# Mutating a minibinder against an ArpU family regulator

The target was an ArpU family phage transcriptional regulator from Lentilactobacillus hilgardii: MSTETINHQINQGATIKKAKQFLKEYDSWHLTTLRLRQASQIRVLSPVEEKQLAKASFECQVRQKTLDVMRETDDVSSLLADLLRWRYLCHWTVPKICQQLADKYQLGYLSERTYMRYQNHAILNFAILCPIDLLIQKN

The starting binder had 85 residues: DDDEDEELLRALDFLLRRAAKRNPELRELYEAFRRPISSSGDSESSLRAAIRVAFIALFFADDDEEARAFRELLKEFFKRYLRSQ

Predicted complex (target, then binder):
Amino acid sequence: MSTETINHQINQGATIKKAKQFLKEYDSWHLTTLRLRQASQIRVLSPVEEKQLAKASFECQVRQKTLDVMRETDDVSSLLADLLRWRYLCHWTVPKICQQLADKYQLGYLSERTYMRYQNHAILNFAILCPIDLLIQKN
Amino acid sequence: DDDEDEELLRALDFLLRRAAKRNPELRELYEAFRRPISSSGDSESSLRAAIRVAFIALFFADDDEEARAFRELLKEFFKRYLRSQ
Repeated sequence: MSTETINHQINQGATIKKAKQFLKEYDSWHLTTLRLRQASQIRVLSPVEEKQLAKASFECQVRQKTLDVMRETDDVSSLLADLLRWRYLCHWTVPKICQQLADKYQLGYLSERTYMRYQNHAILNFAILCPIDLLIQKN
Repeated sequence: DDDEDEELLRALDFLLRRAAKRNPELRELYEAFRRPISSSGDSESSLRAAIRVAFIALFFADDDEEARAFRELLKEFFKRYLRSQ
């Protein structure tokens, strides 16, 4: 009889849904940083604008730093971090990501079915590491 | 694994205590970290809390050596959590 370690406390489906939305929000925060940084080059930002820039910068940094820590942890986590960065921050297509992952990590071939399993694992691991509370508990 | 968790938590406590002497944000974080976690907490909950604390500490670290130390602890807590799944 093998012993299975299963995390019964985390609702993985709900967590993945919440963390996926959190990752998709990067674009809005990133655009805000670009707009306000460009404005600051030609005028002095108001106190409200400075707070908005600080907030947007934090939102971008927390996502990027989470992916950076994943990349630095081990080879598996690094692969998962690349997948998330390319998909959600760089907006690469799934086929392009599959080819680049296969090349970088010497996998030969990465099917889209395997990609989807990796994506779900990557999102869950991101939610575990991220300091923003993305974990949804089971009832 | 229980011994590993205790060693990692002691290292986090040491680094936070040292950093808290010079950094008000980390001082507040350290005081929150020191408070006893509810006796209802389990190993998984303790590891998640440690990950969050180490990550926040990394955000507020004053210098590269301090940041590097918190980042290394964060990676170790993260790896430990993944092994517990």

The site was largely helical, with hydrophobic target residues such as Val69, Ile128, Leu129 and Pro131 alongside polar ones such as Asn7, Lys65, Glu72 and Thr73. The binder faced it with helices 3 and 4.

All structures and outcomes here were computed, not measured. Each candidate was compared with the baseline, the best design up to that point.

## I56D

Binder Ile56, in helix 3, had no stable target contact. With I56D applied, binding was predicted to weaken, and the baseline stood. The aspartate only grazed target Pro131, and binder Gln85 stopped packing against target Asn7. A charge was probably ill suited to the neighborhood of a nonpolar proline ring.

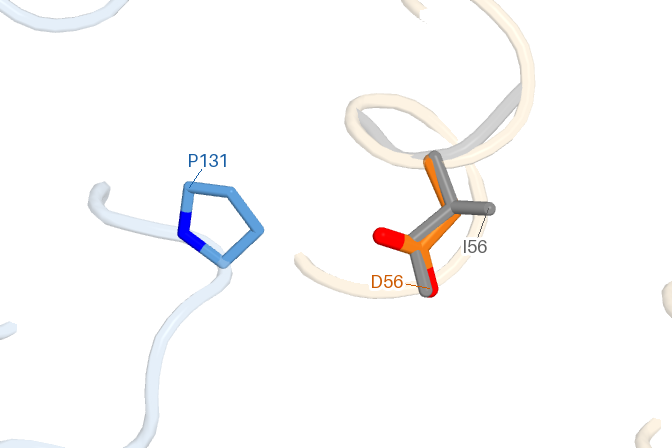
I56D near target Pro131, with the old side chain gray, the new one orange and target residues blue. Throughout, dashed lines are the polar contacts of just the one model drawn; the discussion ignores those that don't recur across predictions.

## K75F and Y81M

In helix 4, binder Lys75 lay against target Glu72, while binder Tyr81 hydrogen-bonded to target Asn7 and leaned on Ile128. The K75F/Y81M form was predicted to grip far less tightly and was dropped. No reliable complex emerged. Losing either the positive charge beside Glu72 or the tyrosine's contacts could have been responsible.

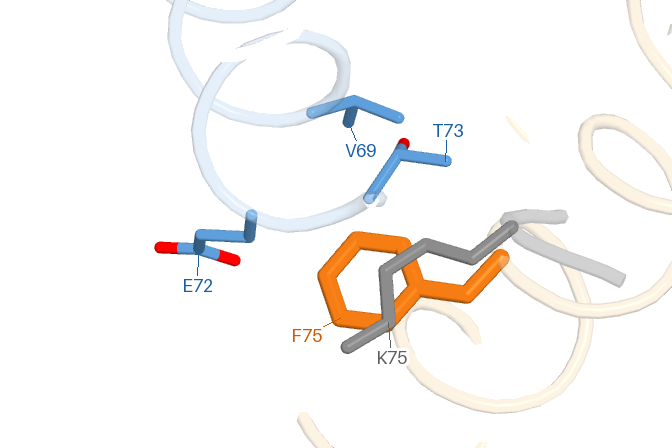
K75F with target Val69, Glu72 and Thr73.

## R52N

Binder Arg52, in helix 3, hydrogen-bonded to the backbone of target Pro131. Under R52N, predicted binding was worse, so arginine stayed. Asparagine merely brushed Pro131, and binder Gln85 no longer packed against target Asn7. The shorter, neutral side chain probably could not reach the backbone oxygen.

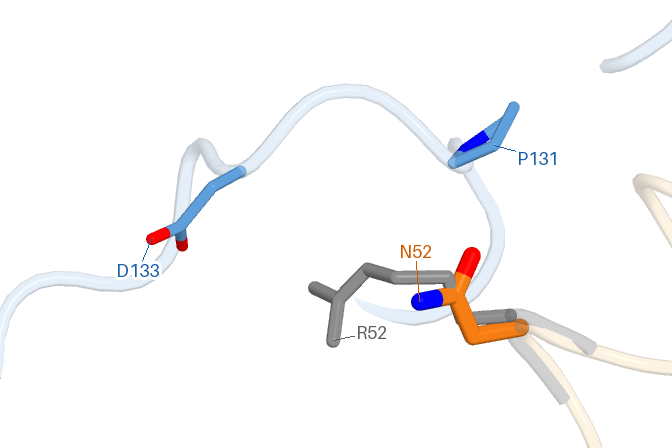
R52N with target Pro131 and Asp133.

## E44Q

Binder Glu44, in helix 3, scarcely reached target Gln9. Grafting E44Q onto the baseline improved its predicted grip, and this became the new baseline. Gln44 had no lasting contact itself, but binder Arg48 gained hydrogen bonds to the target backbone at Ile128 and Cys130, while binder Gln85 lost its packing on target Asn7. Removing a negative charge one helical turn away may have freed Arg48 to face the target.

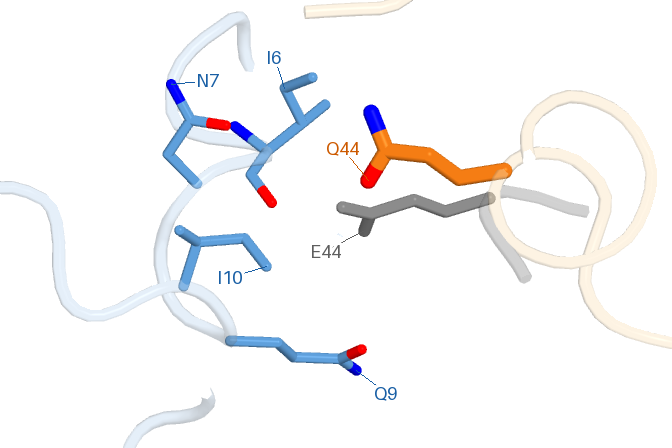
E44Q with target Ile6, Asn7, Gln9 and Ile10.

## R48I and F59M

Besides those backbone bonds, binder Arg48 rested on target Leu135. Farther along helix 3, binder Phe59 covered target Phe58, Val62 and Lys65. When R48I and F59M were applied, binding was predicted to strengthen, and both were carried forward.

Ile48 nestled against target Ile128 and Leu135, Met59 kept only target Phe58, and binder Phe78 lost target Met70 and Ile128. A branched hydrocarbon plausibly suited the nonpolar patch by position 48, although neither mutation could be credited alone.

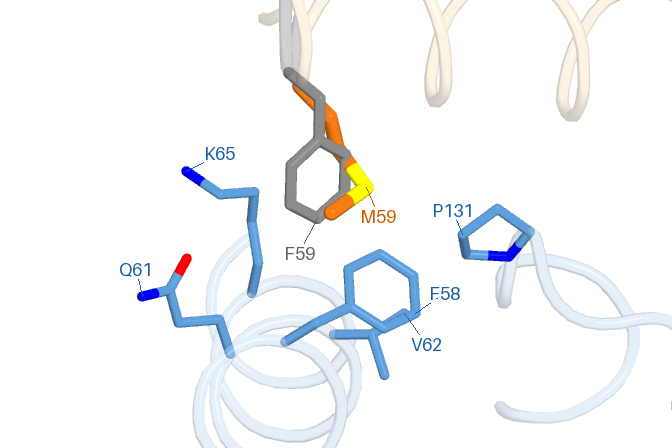
F59M with target Phe58, Gln61, Val62, Lys65 and Pro131.

## R52Q and F55Y

Binder Arg52 now formed a salt bridge with target Asp133. Binder Phe55, also in helix 3, sat among target Lys65, Thr66, Val69, Leu129 and Pro131. The R52Q/F55Y form was modelled as gripping far less tightly and was discarded.

Gln52 found no consistent partner. Tyr55 hydrogen-bonded to the side chain and backbone of target Thr66 but lost Lys65 and Val69, and binder Ile48 left target Leu135. The new bonds apparently did not repay the lost salt bridge and packing.

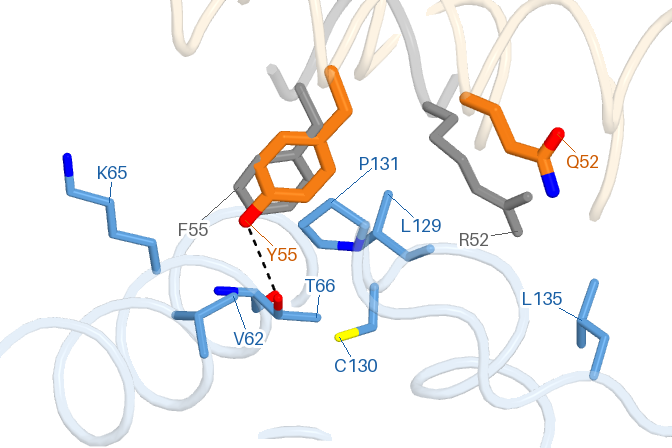
F55Y and R52Q with target Lys65, Thr66, Leu129 and Pro131 among the residues drawn.

## D42Y and L82T

Binder Asp42, in a loop, skimmed target His8, and binder Leu82, in helix 4, lightly met target Thr73, Asp74, Ser77 and Asn125. Under D42Y and L82T, computed binding was worse, and neither was kept. Tyr42 made no persistent contact, Thr82 remained marginal, and binder Phe78 regained target Met70. These contacts did not explain the decline.

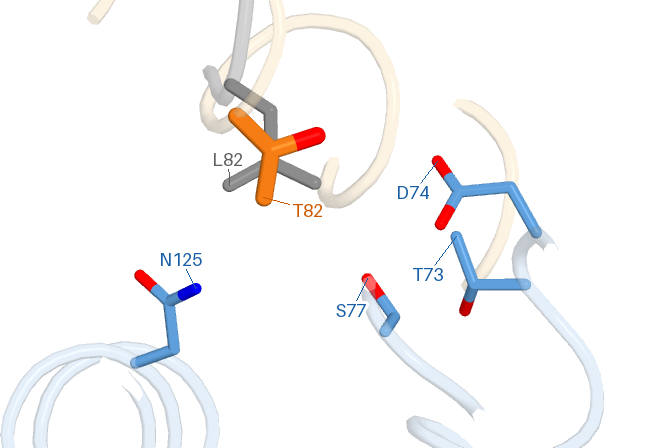
L82T with target Thr73, Asp74, Ser77 and Asn125.

## K75E and Y81F

Binder Lys75 still adjoined target Glu72, and binder Tyr81 rested on target Ile128. Adding K75E and Y81F greatly loosened the predicted grip, so the baseline stood. Both new residues kept those partners. Repulsion between binder Glu75 and target Glu72 was a likely cost, but the missing tyrosine hydroxyl could also have mattered.

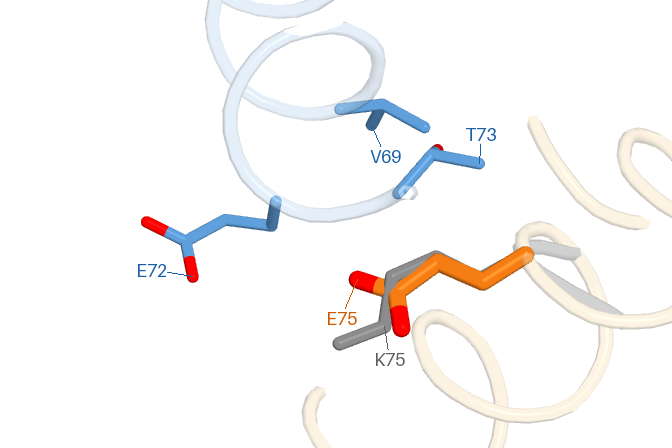
K75E with target Val69, Glu72 and Thr73.

## F78W

Binder Phe78, in helix 4, lay across target Thr73, Asn125 and Leu129. With F78W applied, binding was expected to remain about the same, and phenylalanine was retained.

Tryptophan added target Ile128, while binder Gln44 reached target Ile6 and binder Met59 reached target Lys65. However, binder Ile48 lost target Leu135, and binder Leu74 lost target Leu129. The larger ring seemed to fit, with gains and losses cancelling.

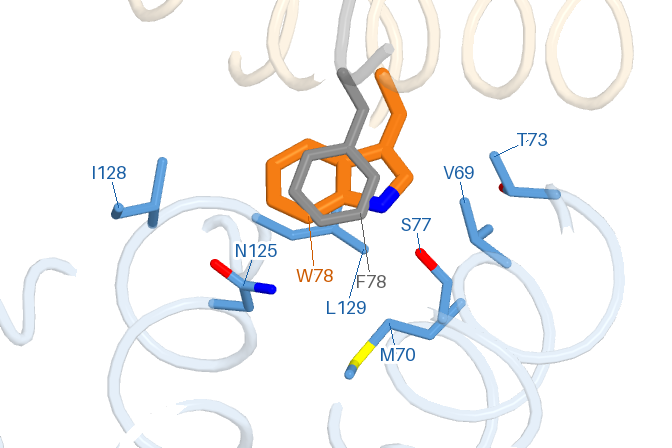
F78W with target Thr73, Asn125, Ile128 and Leu129 among the residues drawn.

## R52W and F55Y

Binder Arg52 paired with target Asp133, and binder Phe55 occupied its patch around target Val69, Leu129 and Pro131. The R52W/F55Y form was predicted to hold far less tightly and was set aside. It gave no trustworthy binding arrangement. Tyr55 had now appeared in two poor candidates, but both also removed the charge at position 52, leaving the cause unresolved.

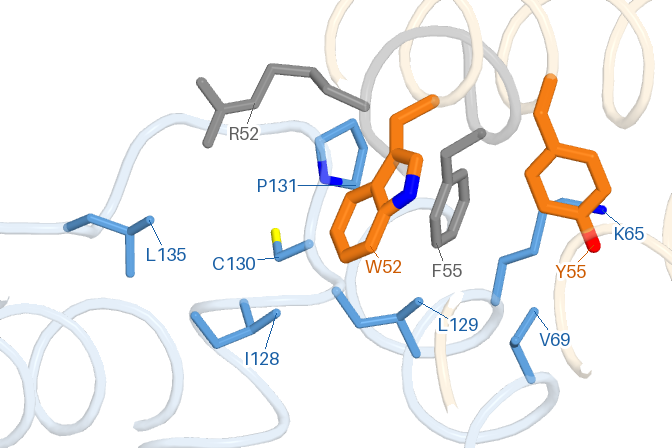
F55Y and R52W, laid onto the baseline's pose, with target residues including Lys65, Val69, Leu129 and Pro131.

## K75R and L82F

Binder Lys75 contacted target Glu72, while binder Leu82 hovered near target Thr73, Asp74, Ser77 and Asn125. Under K75R and L82F, predicted binding was far worse, and the baseline was unchanged. The complex could not be modelled with confidence. Arginine preserved the charge, so added bulk at either position was a possible cause.

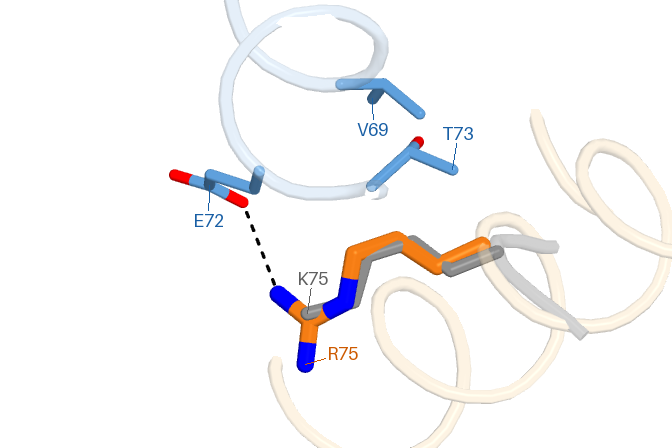
K75R with target Val69, Glu72 and Thr73.

## F55V and Y81F

Binder Phe55 spanned the target from Lys65 and Val69 to Leu129 and Pro131, and binder Tyr81 leaned on target Ile128. Grafting on F55V and Y81F sharply loosened the predicted grip, and both were dropped. No dependable pose was found. Valine was probably too small to replace the ring, though Y81F had also featured in an earlier large loss.

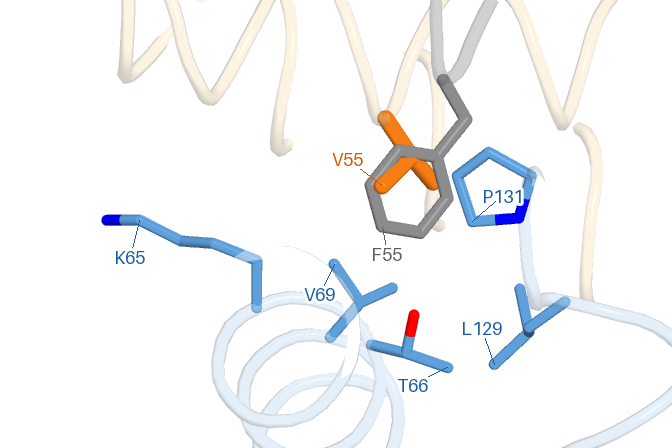
F55V with target Lys65, Thr66, Val69, Leu129 and Pro131.

## I48W

Binder Ile48 sat against target Ile128 and Leu135. When I48W was applied, binding was predicted to weaken greatly, so isoleucine stayed. Tryptophan kept Leu135 but exchanged Ile128 for Ile6. Binder Gln44 gained target Thr5 and Ile6, and binder Met59 gained target Lys65. Despite those additions, the rigid double ring was probably too bulky to settle beside Ile128.

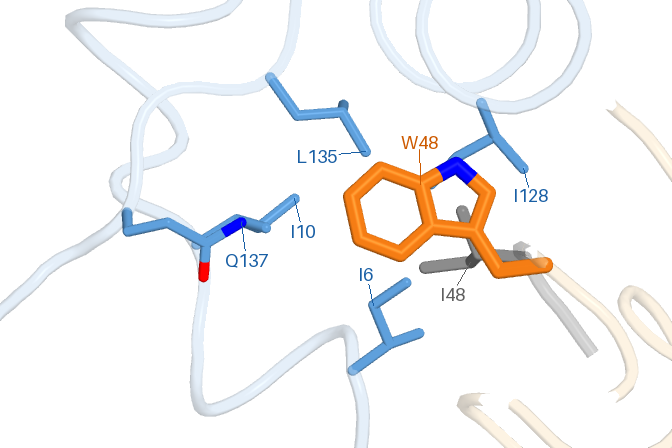
I48W with target Ile6, Ile10, Ile128, Leu135 and Gln137.

## I48H and M59F

Binder Ile48 contacted target Ile128 and Leu135, and binder Met59 only target Phe58. The I48H/M59F form was predicted to grip about as tightly and did not replace the baseline.

His48 kept both partners and hydrogen-bonded to the backbone of target Ile128. Phe59 recovered target Val62 and Lys65, and binder Phe78 traded target Asn125 for Met70 and Ile128. Both positions seemed to allow alternatives, unless the mutations offset each other.

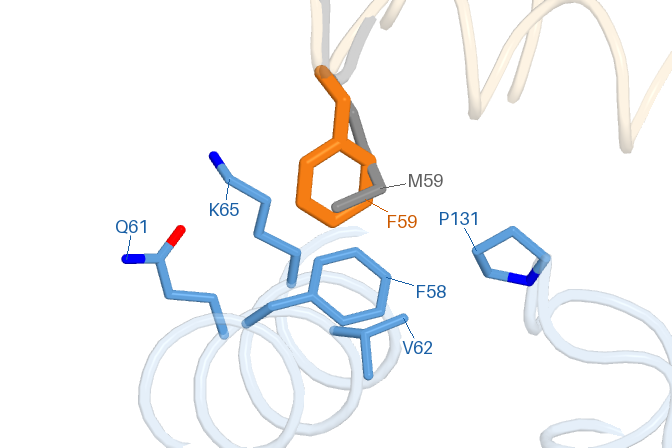
M59F with target Phe58, Gln61, Val62, Lys65 and Pro131.

## Q44K and L74M

Binder Gln44 had no regular partner, whereas binder Leu74, in helix 4, bridged target Val69 and Leu129. Under Q44K and L74M, modelled binding was far worse, and neither was kept.

Lys44 found no partner either, and Met74 retained only Val69. Binder Phe55 also lost target Leu129 while gaining Val62, and binder Phe78 gained target Ile128. Poorer packing around Leu129 may have been the cost, though the added charge could not be excluded.

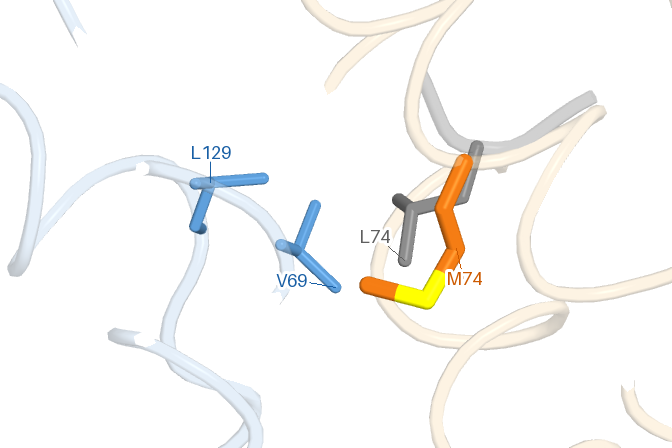
L74M with target Val69 and Leu129.

## D42S and F55V

Binder Asp42 just reached target His8, while binder Phe55 was lodged against target Lys65, Thr66, Val69, Leu129 and Pro131. Adding D42S and F55V greatly loosened the predicted grip, and the baseline stood. Again no credible complex formed. Seeing this with two different companion mutations cast suspicion on Val55, although it was never tested alone.

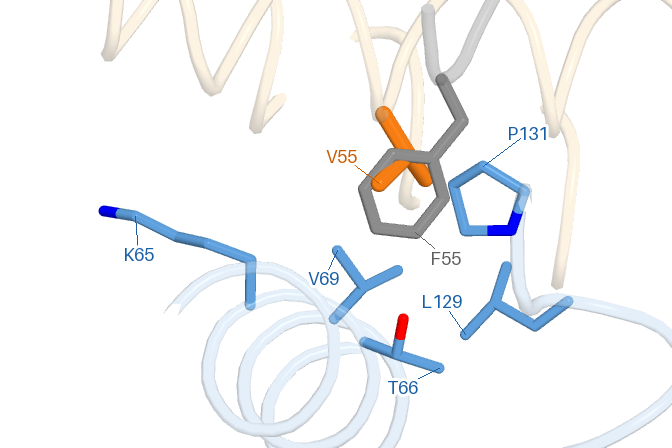
F55V with target Lys65, Thr66, Val69, Leu129 and Pro131.

## I48N and I51A

In helix 3, binder Ile48 met target Ile128 and Leu135, and binder Ile51 met target Leu129. With I48N and I51A applied, binding was expected to weaken, and both isoleucines were retained.

Asn48 only grazed target Ile6, and Ala51 had no firm contact. Binder Arg52 and Ile56 settled onto target Pro131, and binder Phe78 reached target Met70. These gains apparently did not offset the lost hydrophobic cover.

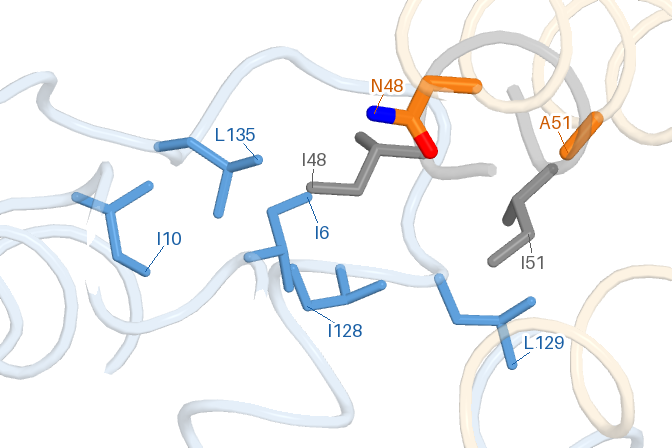
I48N and I51A with target Ile6, Ile10, Ile128, Leu129 and Leu135.

## R52K and L58A

Binder Arg52 held its salt bridge to target Asp133, and binder Leu58, also in helix 3, made no sustained target contact. The R52K/L58A form was predicted to grip more tightly and became the baseline.

Lys52 gave up Asp133, hydrogen-bonded to the target backbone at Ala127, Ile128 and Cys130, and lay against Cys130. Binder Ile51 gained target Ile128, binder Ile56 gained target Pro131, and binder Lys75 formed a salt bridge with target Glu72, while binder Ile48 lost target Leu135.

Backbone oxygens exposed at the end of a helix often welcome a positive charge, which could explain lysine's fit. Ala58 stayed away from the target, but an indirect contribution remained possible.

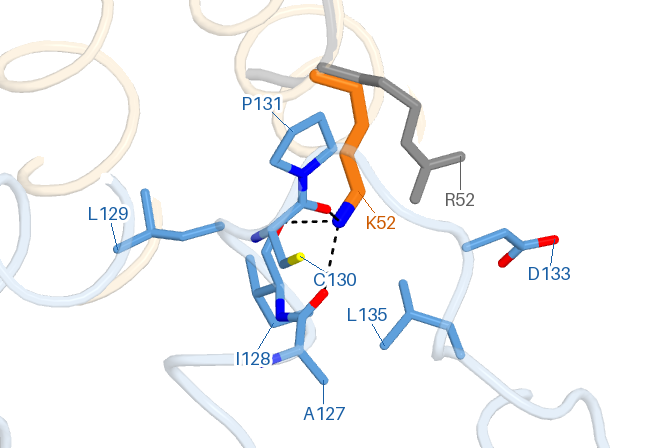
R52K with target Ala127, Ile128, Cys130 and Asp133 among the residues drawn.

## The resulting design

The best design combined E44Q, R48I, R52K, L58A and F59M. Its interface was modelled confidently, and its predicted binding was far better than that of the starting design.

Its sequence was: DDDEDEELLRALDFLLRRAAKRNPELRELYEAFRRPISSSGDSQSSLIAAIKVAFIAAMFADDDEEARAFRELLKEFFKRYLRSQ

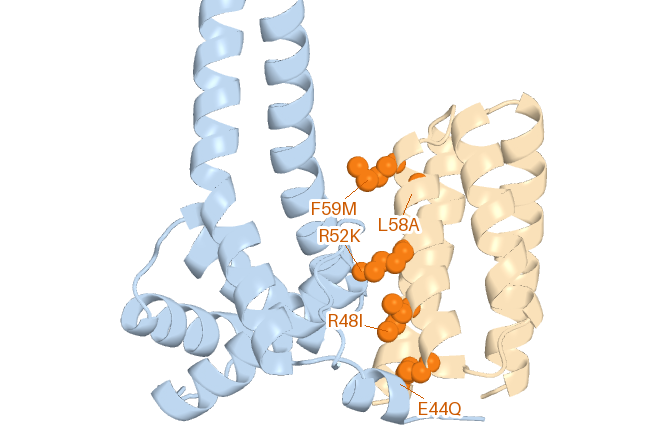
The whole final complex, with the target pale blue, the binder pale orange and side chains that differ from the start as orange spheres.

## What this target wanted from a binder

The predictions favored a hydrophobic center, with binder Phe55, Ile51, Leu74 and Phe78 gathered around target Leu129 and Tyr81 against target Ile128. Position 78 also accepted tryptophan. Position 48 did well with isoleucine or histidine, and position 59 with methionine or phenylalanine against target Phe58.

Around that center, they favored a long, positive side chain at binder position 52, with lysine meeting the target backbone in the best design. They also favored neutral glutamine over glutamate at 44, and keeping binder Lys75 beside target Glu72.

The clearest substitutions to avoid, each tested alone, were tryptophan at 48, asparagine at 52 and aspartate at 56. Replacing binder Phe55, Leu74, Lys75 or Tyr81 always accompanied a large predicted loss, but only in paired mutations, so the individual importance of those residues remained an inference.